# Shaping a minibinder for the RsbRD N-terminal domain

The target is the RsbT co-antagonist protein RsbRD N-terminal domain-containing protein from Chlorobiaceae, or possibly one domain of it: MSTTWDRVIRENRNEILRRWQEGVLDLFSEKIAPGSPIGAALADGMGMILDGFALGSERCSDGLERVARILAVHPIRPSRSMSMFMHLKTILLSVAPDGADSEACSSRIETLTLEAFDSFMAHREKIYQLKVEEALGRMHMLQRSVQS

The starting design is an 88-residue minibinder: MSREERQEAARDKFVRYSYLFTTTLDEIERFLPRTPPSEALREARDVEISLNQLRRELIREGVYTDDVRRRLERIQRDINRLMRLARQ

Structure prediction before any mutation:
Amino acid sequence: MSTTWDRVIRENRNEILRRWQEGVLDLFSEKIAPGSPIGAALADGMGMILDGFALGSERCSDGLERVARILAVHPIRPSRSMSMFMHLKTILLSVAPDGADSEACSSRIETLTLEAFDSFMAHREKIYQLKVEEALGRMHMLQRSVQS
Amino acid sequence: MSREERQEAARDKFVRYSYLFTTTLDEIERFLPRTPPSEALREARDVEISLNQLRRELIREGVYTDDVRRRLERIQRDINRLMRLARQ
């Protein structure tokens, strides 16, 4: 219990982030390079999540929101998007020393998953509303053309 | 894929990316000086202009070309840089 997950993450940050980004990019139907603009934006947000993992800092929450926003605008099922946190849990357990508090890790992962789900779905709802508004606007313009 | 299906897919993709970019730019602008406006704020507004130009082109043409994809990637790159500046 004395070794914190923030220490484990700090000592293994580059390996964790590389493996985690690889898994997240695999969620996309299109191939997205790690160095692409979207890949870089995801890595920045994931890094913010890692930097405040154990305590849930404001930086961690900001990173979570950015990652959820990026995923929500792509055609990825909510459950598939949230699976990124199960992948993070696997990575964290693989790099942790023997005796690391796996229940604390699991508890944090569950909290992050639920927070990300709320953010993801809020973005999806707003995107859907914009699509409906766009479609209604096209129908309105078409009706004006026909009535003239 | 039919022409109509390609047009609908292009509109859908643009609505989603427009949402991503405008909400991210709004976040960036909350952290940037407005009086007087910083150079980064002016750049953020220029990105919004570029996005609006793409919107008009997609509405008119209804086709998601490689050129549109590259321009969206440039916008995302600019947003990434502005986010780093805003967080300093």

The largely helical site combines the target's nonpolar I70, V73, I127 and L130 with its basic R66, R69 and K131. Binder helix 1 lies across these residues, while helix 3 initially meets target P37, I38 and D44. All structures and outcomes here come from prediction rather than measurement. Each candidate is compared with its parent, the best design so far.

## Helix 3 and the middle of helix 1

Candidate 1 makes Q76W in helix 3, where the glutamine rests against target P37 and I38. The predicted verdict is greatly reduced binding. Tryptophan keeps both contacts, reaches target A41 and hydrogen-bonds to the P37 backbone, while binder Y17 loses its packing against target H74. The bulky ring may disturb the fit elsewhere, though the contacts hardly explain so large a loss.

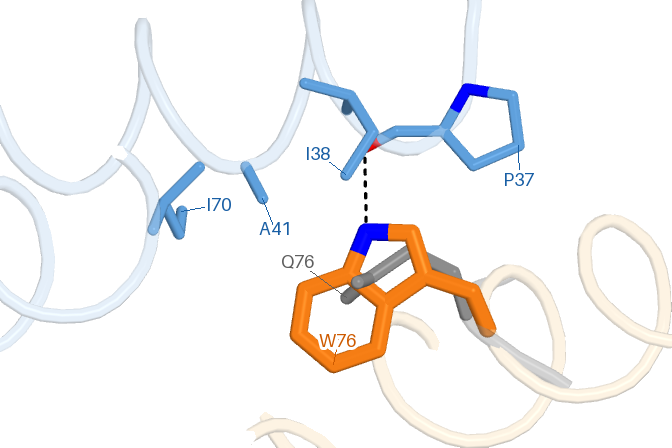
Q76W, with the old side chain gray, the new one orange, and target P37, I38, A41 and I70 blue. In every panel, a dashed line is a polar contact in that particular model; the text follows the consensus of the predictions, so the two can differ.

Candidate 2 makes R16H in helix 1, where arginine touches target V73 near the positive R124 and K131. In its presence, predicted binding appears greatly enhanced, and this becomes the parent. Histidine hydrogen-bonds to target K131 and the V73 backbone, and touches I127. The binder shifts, drawing Q76 and R77 off target P37 and pairing its R42 with target D44. Reduced repulsion and the new placement may both help.

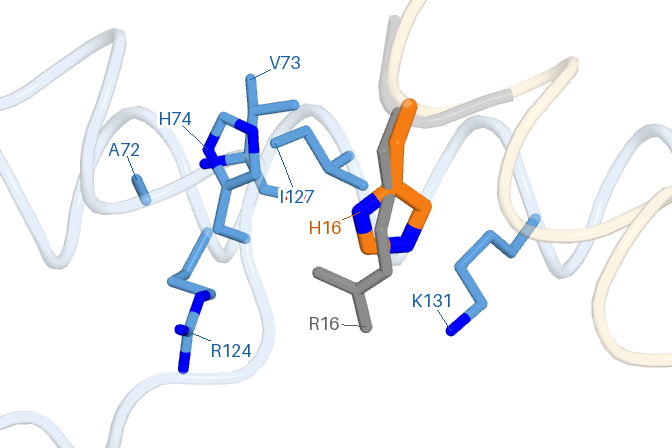
R16H beside target V73, R124, I127 and K131.

Candidate 3 combines H16R with F31M in helix 1 and E43Q in helix 2. H16 holds the contacts just described, F31 touches target D62, and E43 lies near target D44. If these changes are introduced, binding is expected to improve, and all are carried forward. Arginine keeps the bond to the target V73 backbone, while M31 and Q43 only graze the target. Removing a negative charge near D44 may help, but no single change can be credited.

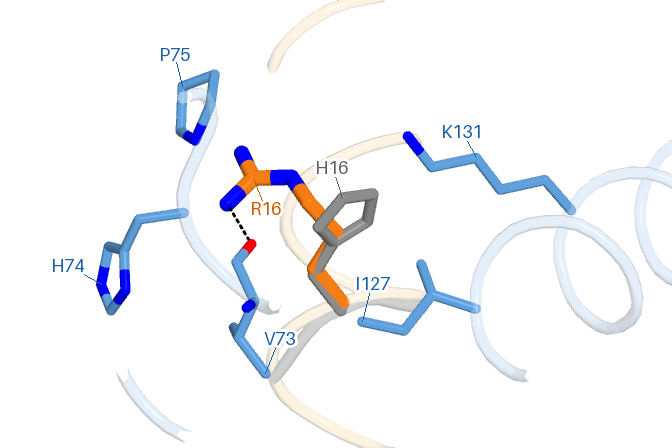
H16R beside target V73, I127 and K131.

## Polar contacts along helix 1

Candidate 4 combines Y17V, T23A and E39Q. Y17 lies against target V73 and hydrogen-bonds to H74, T23 bonds to target R69, and E39 in helix 2 sits near target D44. Swapping these in leaves a weaker predicted binder. V17 and Q39 make no lasting contact, A23 touches R69 without bonding, and binder R42 loses its salt bridge. The lost ring and polar interactions plausibly share the blame.

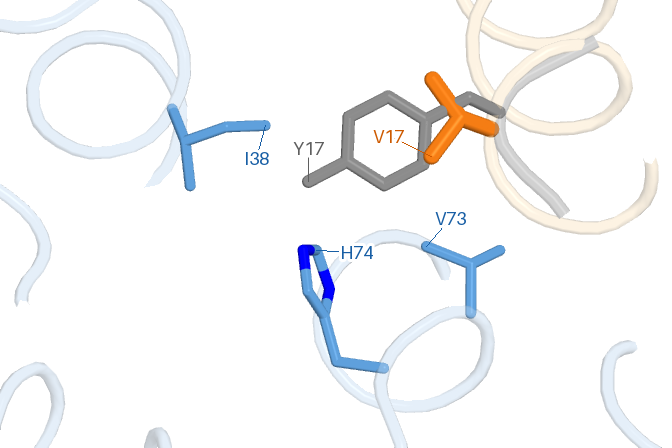
Y17V beside target I38, V73 and H74.

Candidate 5 combines D12Q, E27L and E39D. D12 forms a salt bridge with target K131, E27 bridges target R66 and R69, and E39 neighbors target D44. This variant's computed affinity sinks below the parent's. Q12 hydrogen-bonds to K131, L27 leans on R66, and D39 has no stable partner. Giving up charge pairing on a basic surface is the likely cost.

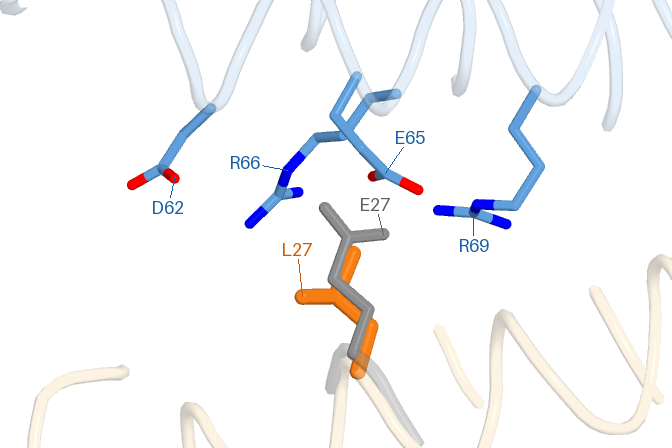
E27L beside target D62, E65, R66 and R69.

Candidate 6 makes E27H alone, replacing the partner of target R66 and R69. The modelled verdict is reduced binding. Histidine bonds to target D62 and touches R66, but the salt bridges disappear, as does binder T23's bond to R69. A mostly neutral ring apparently cannot replace a carboxylate between arginines.

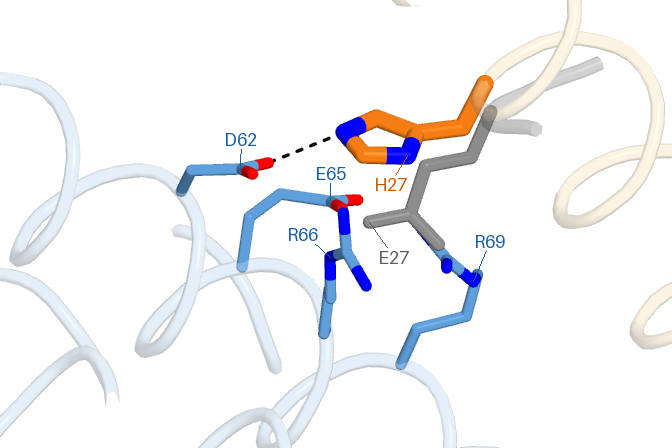
E27H beside target D62, E65, R66 and R69.

Candidate 7 makes E8Y. E8 pairs with target R138 in the starting design but has no persistent contact in the parent. With tyrosine present, predicted binding appears essentially unaffected, and the parent stays. The ring finds no partner either, suggesting that this position now lies outside the interface.

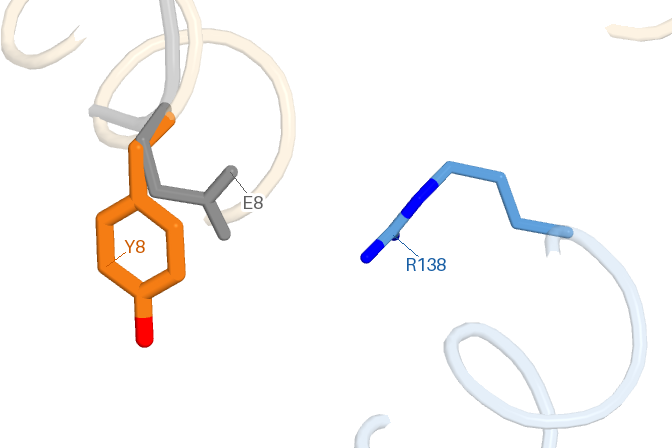
E8Y with target R138.

Candidate 8 combines R16F, T23D and E27W. R16 contacts target V73 and K131, T23 bonds to target R69, and E27 pairs with target R66 and R69. If these are introduced, binding is predicted to weaken. F16 touches target V73, I127 and K131 without the backbone bond, D23 pairs with R69, and W27 meets target M48 and R66. The new salt bridge may not repay the losses, particularly with D23 near the acidic target E65.

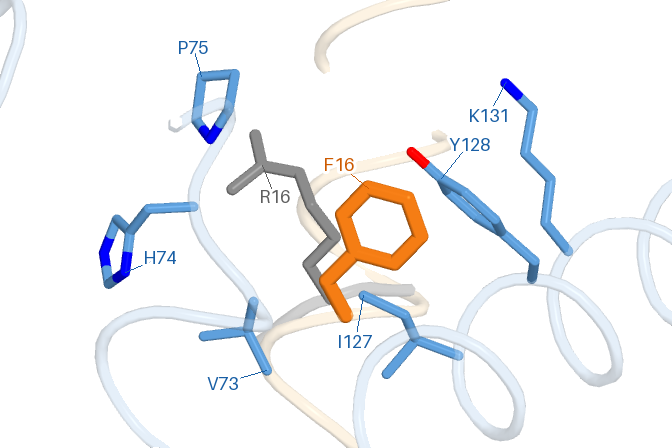
R16F beside target V73, I127, Y128 and K131.

## Helix 2 and the helix 1 tyrosines

Candidate 9 makes E39F, replacing an acid close to target D44. Swapping it in leaves a predicted binder about as good as the parent, so it is not kept. Phenylalanine rests against D44, and binder R34 gains salt bridges to target E58 and D62. Such peripheral contacts seem to add little.

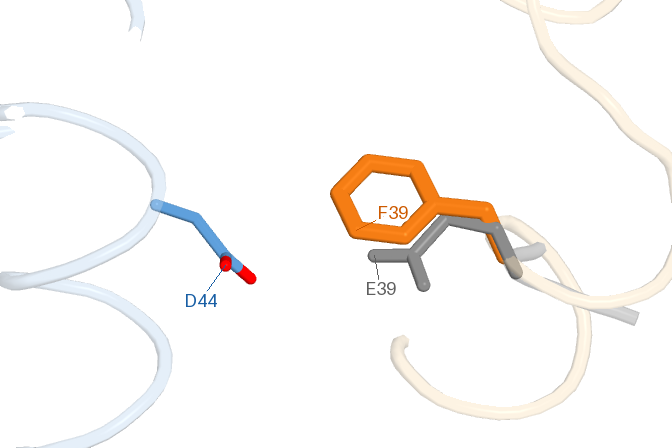
E39F with target D44.

Candidate 10 makes R42K at the salt bridge to target D44. The variant's predicted affinity stays roughly level with the parent's, and R42 remains. Lysine only brushes target A40, while binder R34 pairs with target D62. Either the original bridge matters little or the new one compensates.

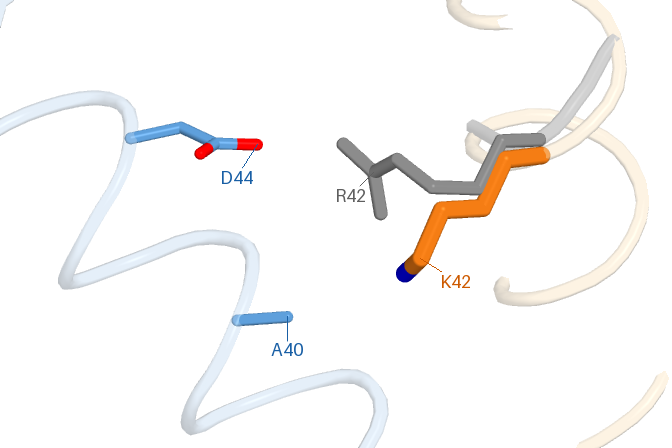
R42K with target A40 and D44.

Candidate 11 combines Y19V, R42I and Q43N. Y19 hydrogen-bonds to target H123 and nestles against K126, I127 and L130; R42 pairs with target D44, which Q43 skims. The computed verdict is sharply reduced binding. V19 retains only K126 and I127, and I42 and N43 make no lasting contact. Since candidate 10 tolerates losing the D44 bridge, the missing tyrosine is the leading suspect, though it is not isolated here.

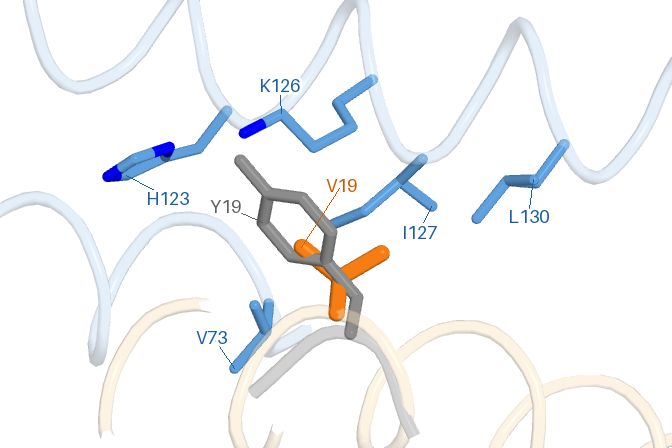
Y19V beside target H123, K126, I127 and L130.

Candidate 12 makes E39S, again replacing the acid near target D44. In its presence, modelled binding appears little changed, and the parent stands. Serine has no regular partner, while binder R34 pairs with target E58. Together with E39F, this suggests that any repulsion at position 39 costs little.

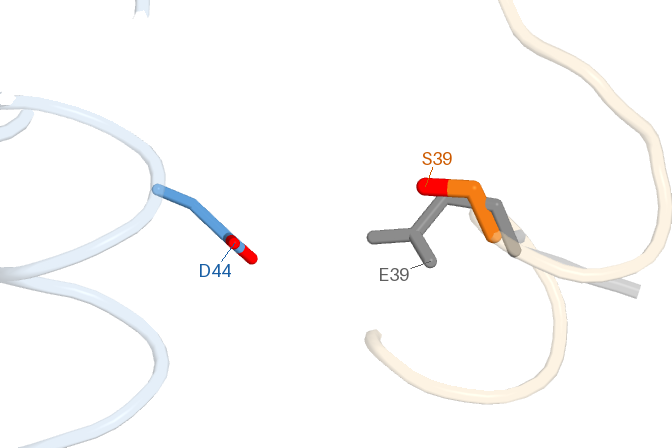
E39S with target D44.

Candidate 13 makes Y19E alone, replacing the ring that spans target H123, K126, I127 and L130. If it is introduced, binding is expected to weaken greatly. Glutamate keeps only I127 and L130, the binder shifts, and its V15, R16 and Y17 each lose a contact. Tyrosine's broad ring and hydroxyl probably help seat the whole helix.

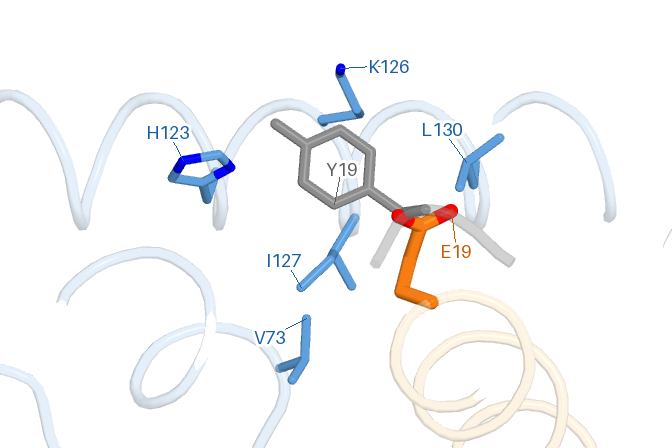
Y19E beside target H123, K126, I127 and L130.

Candidate 14 combines R16K, Y17E and Q43M. R16 bonds to the target V73 backbone, Y17 bonds to target H74, and Q43 grazes target D44 and R66. Swapping these in leaves a much weaker predicted binder. The binder moves: K16 scarcely reaches target I127, E17 has no stable contact, and M43 meets target P37. Losing the hold on V73 and H74 is a plausible cause, echoing candidate 4.

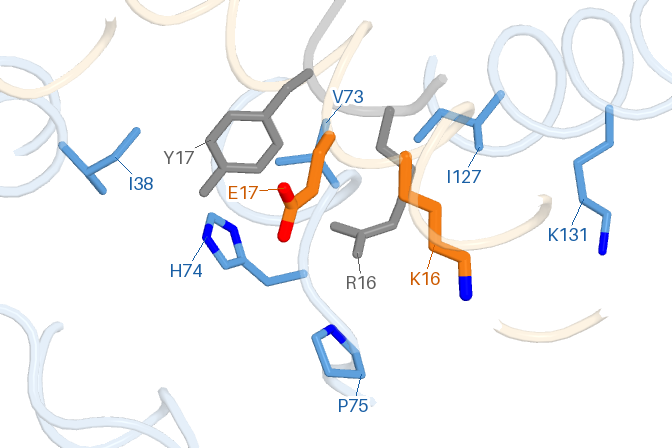
R16K and Y17E with target V73, H74, I127 and K131.

## Around the target helix bearing D62 and I70

Candidate 15 combines M31K, Q43K and S50M, at positions that lightly touch target residues including D62, D44 and P37, respectively. Its computed affinity stays about level, so the parent is retained. The lysines pair with D62 and D44, and M50 contacts target P37 and I38. Both lysines also approach the positive target R66, while binder L20, T23 and R42 lose contacts, so gains and losses may cancel.

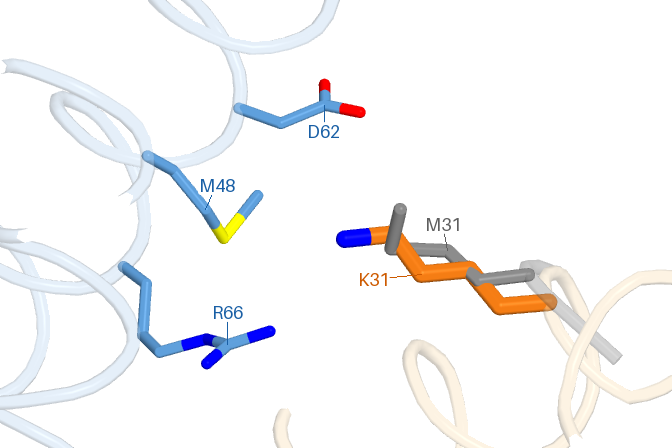
M31K beside target M48, D62 and R66.

Candidate 16 makes L20A in helix 1, where leucine sits against target I70 and V73. The predicted verdict is reduced binding. Alanine reaches only V73, and binder T23 loses its bond to target R69. A methyl group is probably too small to cover this nonpolar patch.

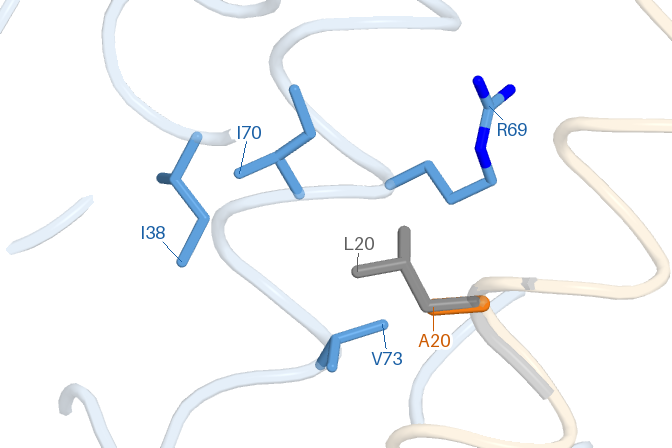
L20A beside target I38, R69, I70 and V73.

## The whole interface

The best design is candidate 3: MSREERQEAARDKFVRYSYLFTTTLDEIERMLPRTPPSEALRQARDVEISLNQLRRELIREGVYTDDVRRRLERIQRDINRLMRLARQ

Its predicted binding is far better than the starting design's, and its interface is modelled with confidence. Because H16R undoes R16H, only F31M and E43Q distinguish it from the start. The pair therefore accounts for the gain, although their faint contacts do not explain its size.

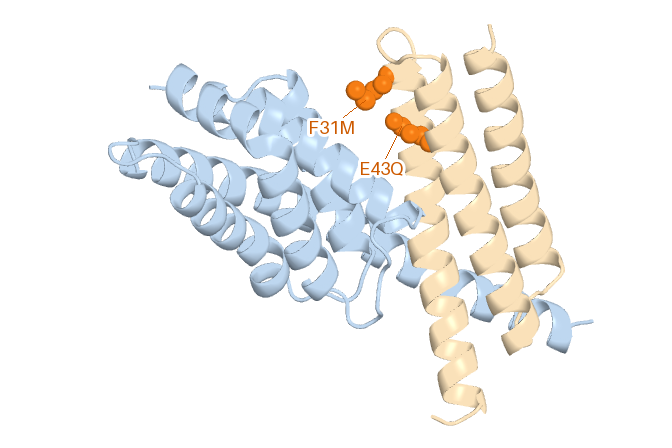
The final complex, with the target pale blue, the binder pale orange, and the F31M and E43Q side chains as orange spheres.

The predictions favor an interface carried by binder helix 1. They favor tyrosine at 19 against target H123 through L130, leucine at 20 over target I70 and V73, and glutamate at 27 between target R66 and R69. Evidence from combined changes also supports tyrosine at 17, a hydrogen-bonding threonine at 23, and arginine or histidine at 16 to engage the target V73 backbone. Methionine at 31 and neutral glutamine at 43 are favored together, while positions 8, 39 and 42 tolerate the single changes tried. The changes to avoid are shrinking the central side chains, replacing the tyrosines with acids, removing the charge at 27, and placing tryptophan at 76.